The target is the C-terminal domain-containing protein of a bacterial bifunctional deaminase-reductase family, from the Terrabacteria group; the sequence shown may be just one domain.

Target sequence: MSLDGFVTGPDLDRWPGFGKGGERLHAWLTHDEGRRLSRATFAASGAVVTSRRVYDDTDGWAAEGGFFRMPVFVVTHRPHGAVRKGDTTFTFVTGGVAAAIEAARAAAGDQRVHIMGGASVIQQALRTGLVDHLRLHVVPLLLGSGTALFDGTGPELDHLDTVDTPEATHVTYRVGRVET

Starting minibinder, 71 residues: SREELEERAREYFEQFMNGEITFDEFVALIRKLLGPEANIMVFAPDGELLIILRYRYDGDEVFLVLRSSNQ

Backbone model:
């Protein structure tokens, strides 16, 4: 995420995926601490939830889509048959974000569910009350426009942890329950 | 040719992985090679760097996966 709250740059029609300049939002993954944090997150996970947009922008992570080695649930409005890549199955869920999270929980058992984005999926997930933790990777970048991660009021957050690096500030919050 | 573009992109990736160029220099070289609208997507879920390049070739969207061959 940029410091000014964007998870993509602008002009997604010309730069699908992360928009103009969006690769800078993920450059922290090219450094040892960033890769260590990513490995730890996925090692603790038994299932992934993501958006149809993220899936399509990468072509299901191309030939490397099998690297998850756990179920991946893709939130979409359009039905699609399951896609298998090695030890990874992509299941397309049309019942909404809450349904995808519940399916992912069932598949993950005692392990965590990692919600990998995009912004719309994260926003909807926060509104369900099913999200326990929010982790942000705040890069020292001001984009000025793009896809905003947050769309308004949300649950209260309690700070849990901060890892400060030159490339990004990695912040973890506990998510409070959303009032009815 | 597409094959020649992909060979050159892998060379730039190896230069980046060897510390010969920075990530910003790698991105600039990729965009000079594949076009200014080339999309560079970075992942590392198993702790090893995975870069997916999405670019246009002959009017089609094409994906190239860059991953270290030595790990």
């Amino acid at each position: 995420m940029s410091l000014d709250g964007f998870v993509t740059g602008p002009d997604l029609d010309r730069w699908p995926g992360f928009g103009k300049g969006g690769e800078r939002l993920h450059a922290w993954l090219t450094h040892d601490e960033g890769r260590r944090l990513s490995r730890a997150t996925f090692a603790a996970s038994g299932a992934v939830v993501t958006s149809r947009r993220v899936y399509d922008d990468t072509d299901g992570w191309a030939a490397e889509g099998g690297f998850f080695r756990m179920p991946v649930f893709v939130v979409t409005h359009r039905p699609h048959g399951a896609v298998r890549k090695g030890d990874t199955t992509f299941t397309f869920v049309t019942g909404g974000v809450a349904a995808a999270i519940e399916a992912a929980r069932a598949a993950a058992g005692d392990q965590r569910v990692h919600i990998m984005g995009g912004a719309s999926v994260i926003q909807q997930a926060l509104r369900t009350g099913l999200v326990d933790h929010l982790r942000l990777h705040v890069v020292p970048l001001l984009l000025g426009s793009g896809t905003a991660l947050f769309d308004g009021t949300g649950p209260e957050l309690d700070h849990l942890d901060t890892v400060d690096t030159p490339e990004a500030t990695h912040v973890t919050y506990r998510v409070g329950r959303v009032e009815t | 040719s597409r094959e020649e573009l992909e060979e050159r992109a892998r060379e730039y990736f190896e230069q980046f992985m060897n510390g010969e160029i920075t990530f910003d220099e790698f991105v600039a070289l990729i965009r000079k090679l594949l076009g200014p609208e080339a999309n560079i997507m970075v992942f590392a879920p198993d702790g090893e760097l995975l870069i997916i390049l999405r670019y246009r070739y002959d009017g089609d969207e094409v994906f190239l996966v860059l991953r270290s061959s030595n790990q």

The site spans target helices and loops, mixing aromatic residues such as W15, F42, W61 and F67 with charged ones such as E23, D57 and E64. All structures and binding outcomes here are computed, and none comes from measurement. Each variant makes replacements in the parent sequence, the best binder so far.

## Variant 1

Binder loop residue D46 hydrogen-bonds through its backbone to target R39. What does D46H do?

Computed binding goes up, and D46H is kept. Histidine lies against target F42, F68 and R69 and hydrogen-bonds to the backbone of F67 and F68. A ring that also forms hydrogen bonds probably suits this aromatic patch.

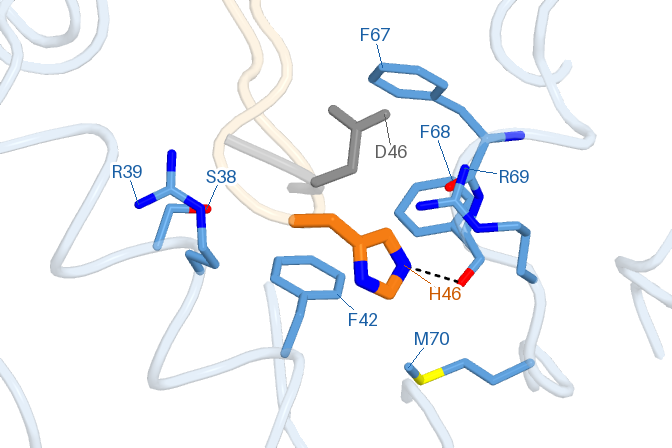
D46H near target F42, F67, F68 and R69, with the old side chain gray, the new one orange and target residues blue. The close-ups each come from a single predicted structure, whose polar contacts are dashed; the discussion ignores those that don't recur across predictions.

## Variant 2

Binder strand residue N39 hydrogen-bonds to the backbone of target P16, while loop residue G47 grazes target R35, S38 and R39. How does N39V+G47S fare?

It comes out behind in the prediction and is dropped. Valine meets target P16, G17 and F18 without that hydrogen bond, and serine only brushes R39. Binder E37 also loses its salt bridge to target R14, which may contribute.

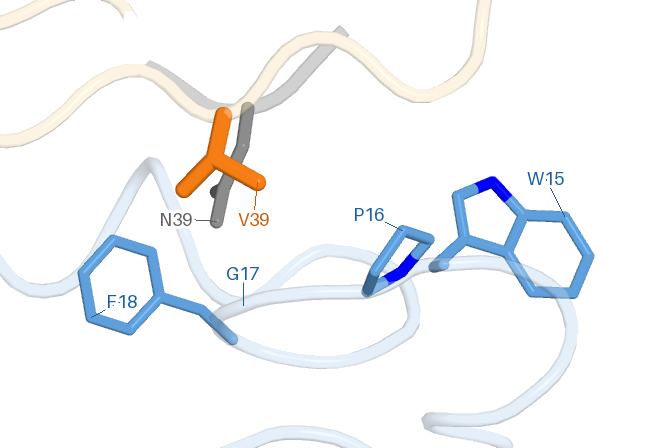
N39V beside target W15, P16, G17 and F18.

## Variant 3

Binder P45, ending the first strand, touches target F42, F67 and F68, and binder H46 bonds to the backbone there. What follows from P45F+H46L?

Computed binding goes down, so the parent sequence stays. Phenylalanine adds contacts with target S38 and M70, but leucine, against target F42 and A43, cannot make histidine's side-chain hydrogen bonds. Extra hydrophobic bulk apparently fails to compensate.

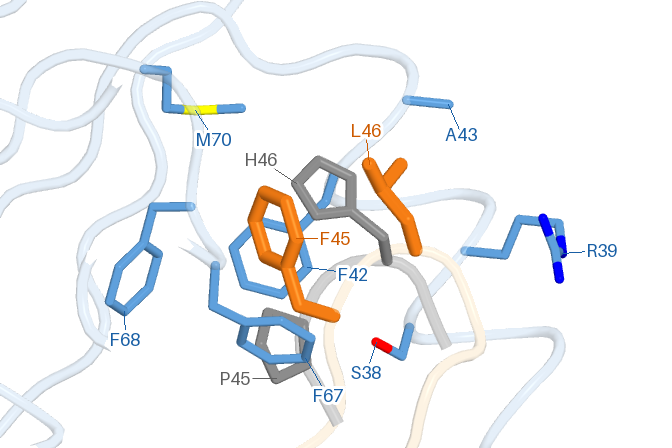
P45F+H46L among target S38, F42, A43, F67, F68 and M70.

## Variant 4

Binder loop residue E37 pairs with target R14 and touches W15; L49, on the binder's second strand, touches target T30. Does E37D+L49F help?

The variant scores below the parent sequence and is discarded. The shorter aspartate keeps the salt bridge but loses target W15, while phenylalanine adds target R35. A salt bridge between binder E48 and target R69 also disappears. Either replacement could be responsible.

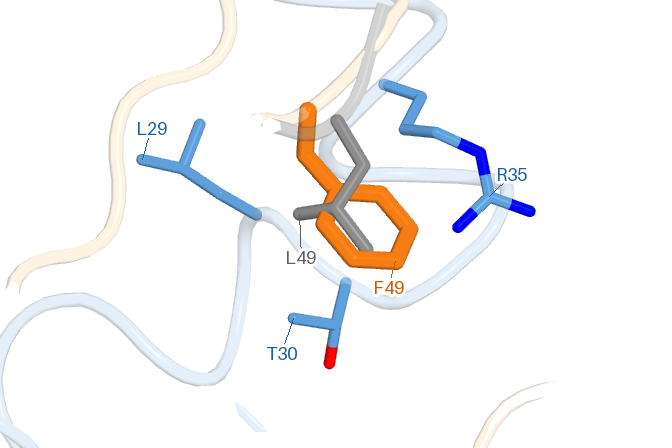
L49F near target L29, T30 and R35.

## Variant 5

R31, on the binder's second helix, forms a salt bridge with target E23. What happens with R31Y?

Computed binding is about unchanged, and arginine stays. Tyrosine rests against target E23 and hydrogen-bonds to it, plausibly making up for the lost charge pair.

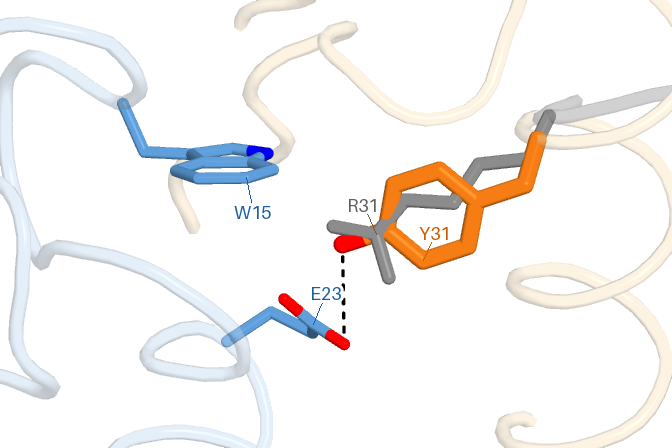
R31Y with target W15 and E23.

## Variant 6

On the binder's strands, N39 bonds to target P16, P45 touches target F42, F67 and F68, and V65 touches target E64. How does N39Q+P45A+V65G compare?

It is more likely to bind, by the model, and all three replacements carry forward. Glutamine lies against target W15 and P16, while glycine nearly loses touch with E64. The backbones of binder A45 and H46 gain hydrogen bonds to target S38, although two other hydrogen bonds nearby are lost. Removing proline frees a backbone NH and may let the turn settle, but its effect is not isolated.

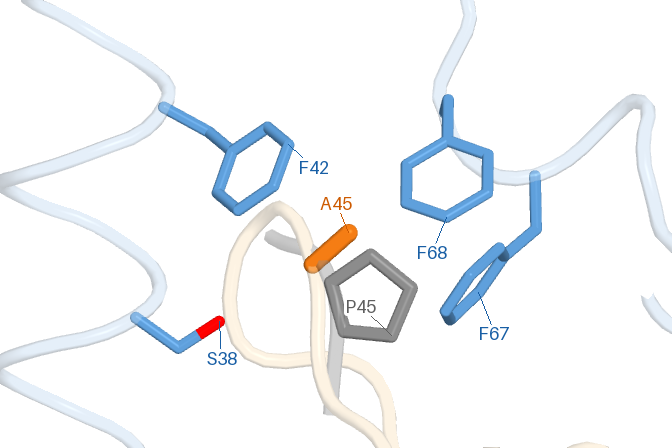
P45A beside target S38, F42, F67 and F68.

## Variant 7

L64, on the binder's third strand, only grazes target A62. What does L64F change?

The prediction is level, and leucine stays. Phenylalanine also just brushes target A62, so the larger side chain seems to find nothing more to grip.

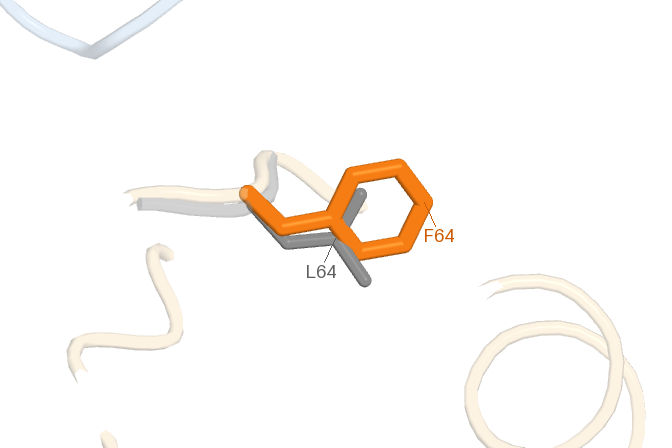
L64F, with no target residue close enough to be drawn.

## Variant 8

Binder strand residues V42 and G65 respectively touch target L29 and skim target A62 and E64. Where does V42M+G65S land?

It lands behind in the prediction and is dropped. Methionine meets target H26 and T30 instead of L29, and serine touches E64. The spot beside target L29 may prefer a compact side chain, though serine could also be the cost.

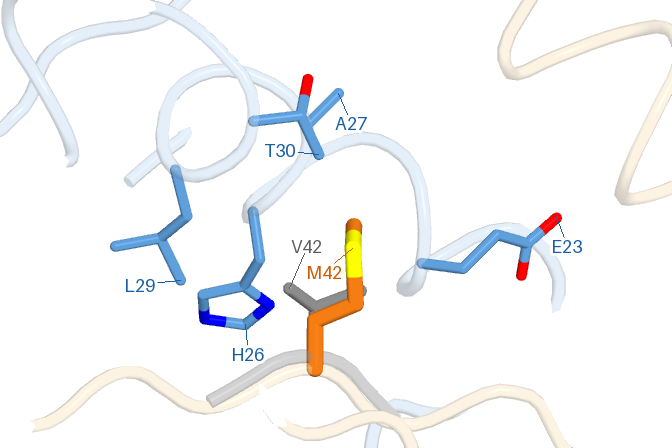
V42M near target H26, L29 and T30.

## Variant 9

Binder H46 engages target S38, F42, F68 and R69. On the binder's third strand, F63 touches target T58 and D59, and G65 skims target A62 and E64. What comes of H46G+F63Y+G65V?

Computed binding goes down sharply, and none is kept. Tyrosine adds a hydrogen bond to the backbone of target D57 and valine touches E64, but glycine makes almost no contact. Binder residues 45 to 47 lose their backbone bonds to target S38. Losing the histidine anchor is the likeliest cause.

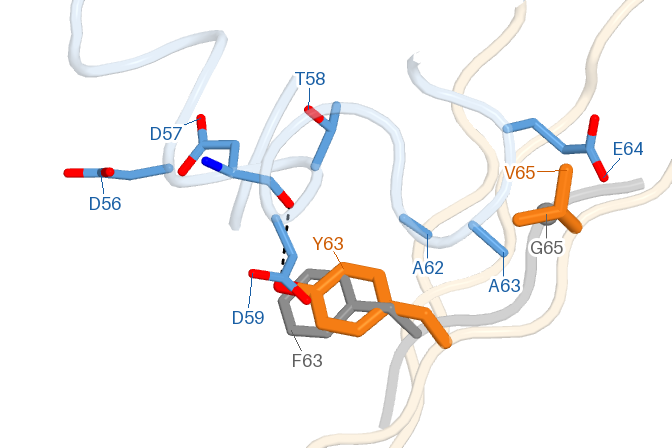
F63Y+G65V near target D57, T58, D59 and E64.

## Variant 10

I52, on the binder's second strand, rests on target T58 and W61, while binder L64 grazes target A62. Does I52V+L64F matter?

It scores about even with the parent sequence, which stays. Valine reaches the same partners with one carbon fewer, and phenylalanine remains peripheral, consistent with little effect.

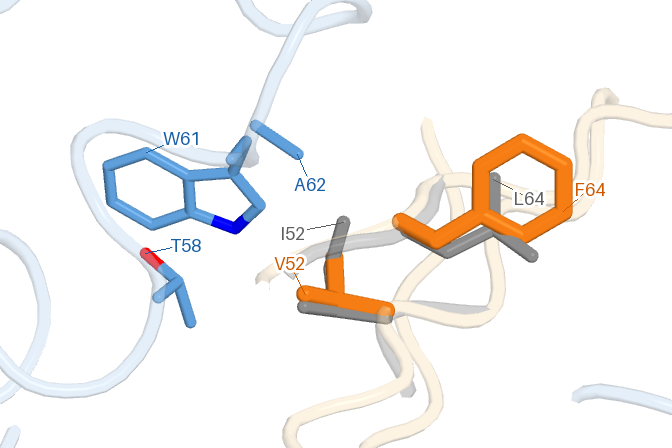
I52V+L64F with target T58, W61 and A62.

## Variant 11

F16, on the binder's first helix, touches target T30; binder A45 bonds to target S38 and touches F42 and F67. How does F16W+A45S do?

It is less likely to bind, by the model, and is set aside. Tryptophan still touches target T30, and serine adds a bond to the backbone of F67. However, binder H46 loses its bond to target S38, and binder F23 and Q39 lose target E23 and P16, respectively. Small shifts across the interface may outweigh the gain.

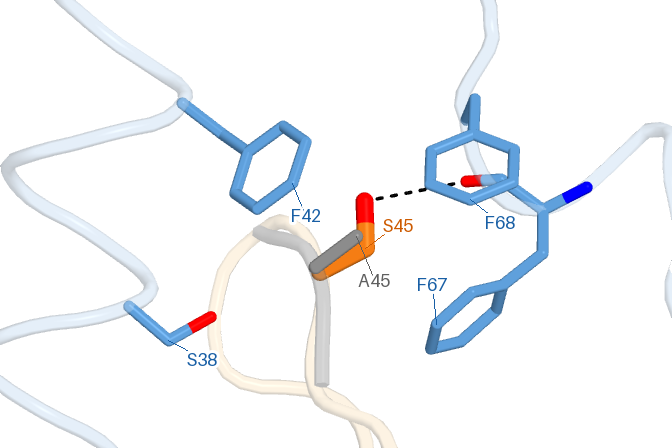
A45S beside target S38, F42, F67 and F68.

## Variant 12

Binder helix residue E14 has no lasting target contact, while strand residue E48 forms a salt bridge with target R69. What is the effect of E14R+E48D?

Computed binding goes up, and both join the parent sequence. Arginine makes no steady contact, and aspartate merely brushes target F67. Target R69 now hydrogen-bonds to binder H46, so the shorter acid perhaps frees it for that partner, though an indirect effect of E14R remains possible.

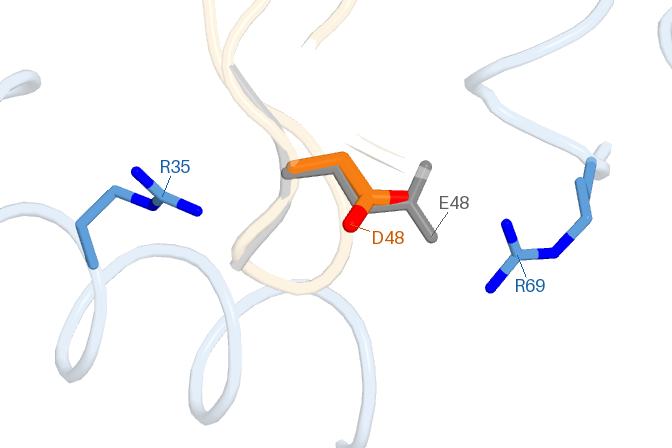
E48D with target R35 and R69.

## Variant 13

M17, on the binder's first helix, grazes target R35, and binder I52 rests on target T58 and W61. What does M17L+I52V bring?

The pair comes out ahead in the prediction and is kept. Both new residues have the same partners as before, so the contacts do not explain the gain. I52V made no difference alongside L64F, which hints at M17L without isolating it.

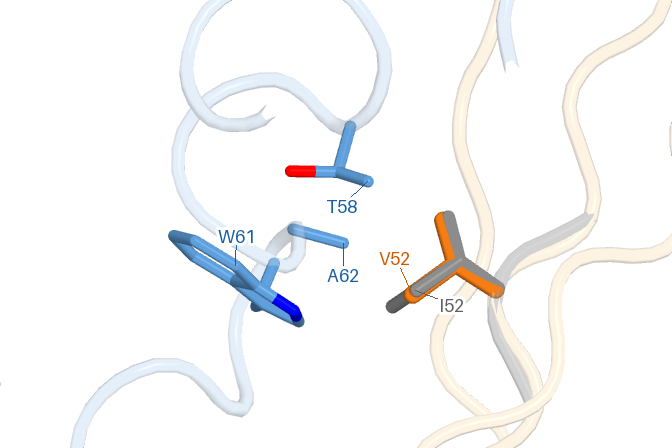
I52V against target T58, W61 and A62.

## Variant 14

Binder helix residue R8 makes no steady target contact, and N70, in the binder's tail, hydrogen-bonds to target E64. How does R8Q+N70D turn out?

Computed binding holds roughly steady, and neither is adopted. Glutamine stays off the interface, while aspartate puts a negative charge near target E64. A mobile, solvated tail may soften that repulsion.

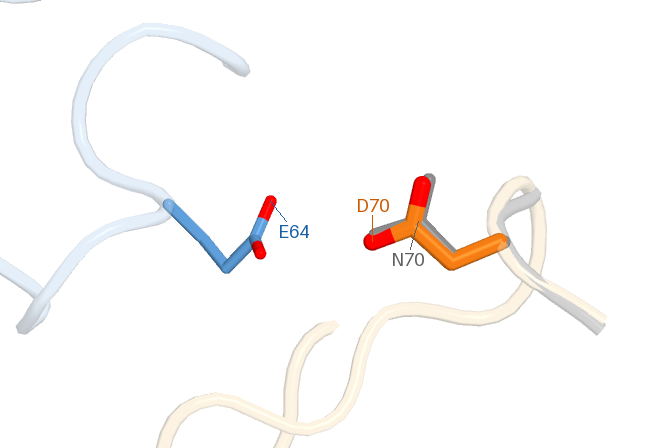
N70D near target E64.

## Variant 15

F43, on the binder's first strand, nestles among target F18, V54, T58 and W61; binder H46 engages target S38, F42, F68 and R69. What happens with F43L+H46Y?

It scores far below the parent sequence and is rejected. Leucine retains only target W61. Tyrosine touches target F42 and F68 without histidine's hydrogen bonds, and the turn's backbone bonds to target S38 vanish. Both thinner packing and a displaced turn probably contribute.

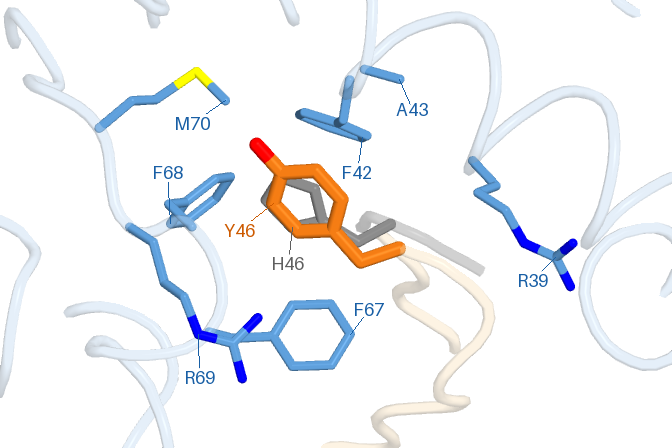
H46Y among target F42, F67, F68 and R69.

## Variant 16

Binder strand residue I40 skims target F18 and E23, and binder N70 bonds to target E64. Does I40Q+N70E change the prediction?

Computed binding goes down, leaving the parent sequence in place. Glutamine only brushes target E23, glutamate finds no steady partner, and binder Q39 loses target P16. A polar residue at binder position 40 may unsettle the strand.

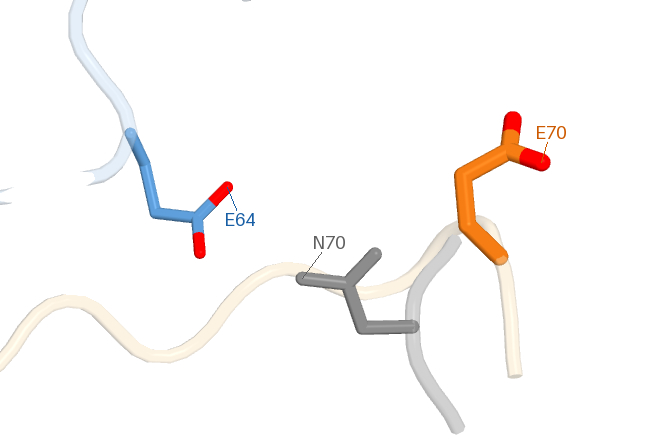
N70E with target E64.

## Variant 17

Binder L64 still only grazes target A62. What does L64F do in the present parent sequence?

The two are about tied in the prediction, so leucine remains. Phenylalanine again scarcely reaches target A62, suggesting that this position contributes little.

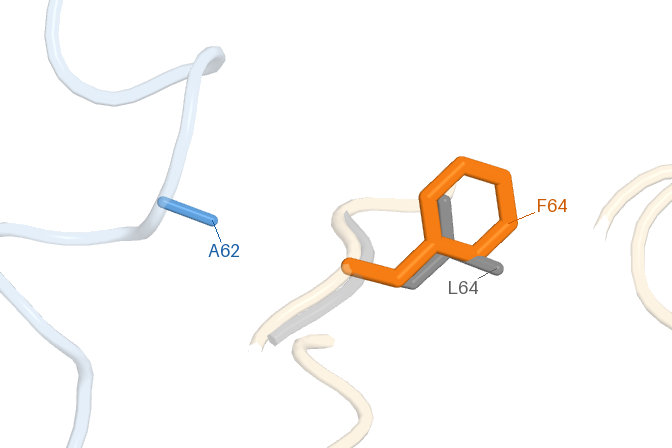
L64F near target A62.

## Variant 18

Binder F16 touches target T30, binder E37 pairs with target R14 and touches W15, and binder V42 rests on target L29. What results from F16G+E37R+V42R?

The variant is far less likely to bind, by the model, and is dropped. It cannot be placed reliably on the target, so its contacts are unknown. Plausibly, glycine destabilizes the helix, one arginine repels target R14, and the other forces a charge into a nonpolar contact.

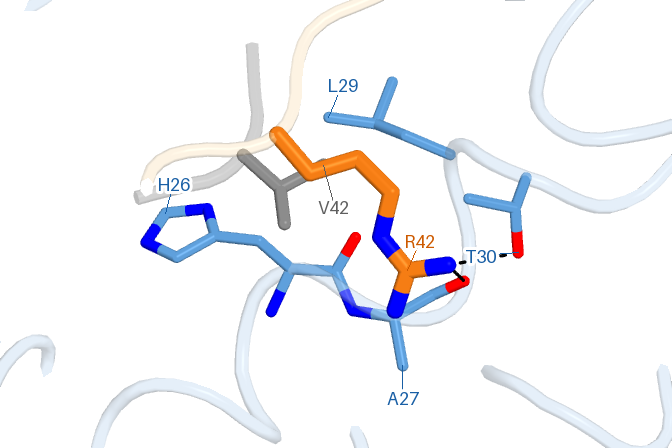
V42R with target H26, A27, L29 and T30.

## The resulting design

The best design is variant 13, which comes out far ahead of the start in the prediction, with a confidently modelled interface. It carries E14R+M17L+N39Q+P45A+D46H+E48D+I52V+V65G.

Final sequence: SREELEERAREYFRQFLNGEITFDEFVALIRKLLGPEAQIMVFAAHGDLLIVLRYRYDGDEVFLGLRSSNQ

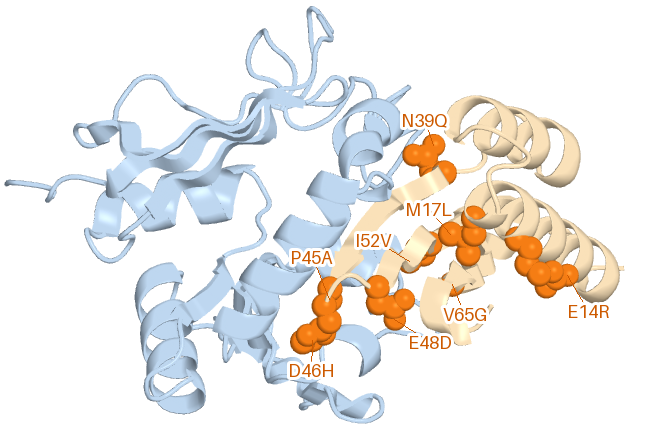
The whole final complex, with the target pale blue, the binder pale orange and side chains that differ from the start as orange spheres.

## What the predictions favor

The clearest preference is for histidine at binder position 46, the only replacement to raise computed binding on its own. It combines ring packing against target F42 with hydrogen bonds to F68 and R69. Small binder neighbors, A45 and G47, hold their backbones against target S38.

The favored designs also keep an aromatic residue at binder position 43 against target F18 and W61, compact aliphatic residues at binder positions 42 and 52, and nonpolar binder F16, F23 and L49 around target T30. At the rim, binder E37, R31, R54 and R67 pair with target R14, E23, D57 and E64, respectively, although tyrosine serves about equally at position 31. Added bulk at binder position 64 gains nothing.

The predictions argue against glycine, leucine or tyrosine at binder position 46, a smaller residue at 43, long or charged residues at 42, glycine at 16 and charge reversal at 37. Each appears only alongside other replacements, so these cautions remain inferences.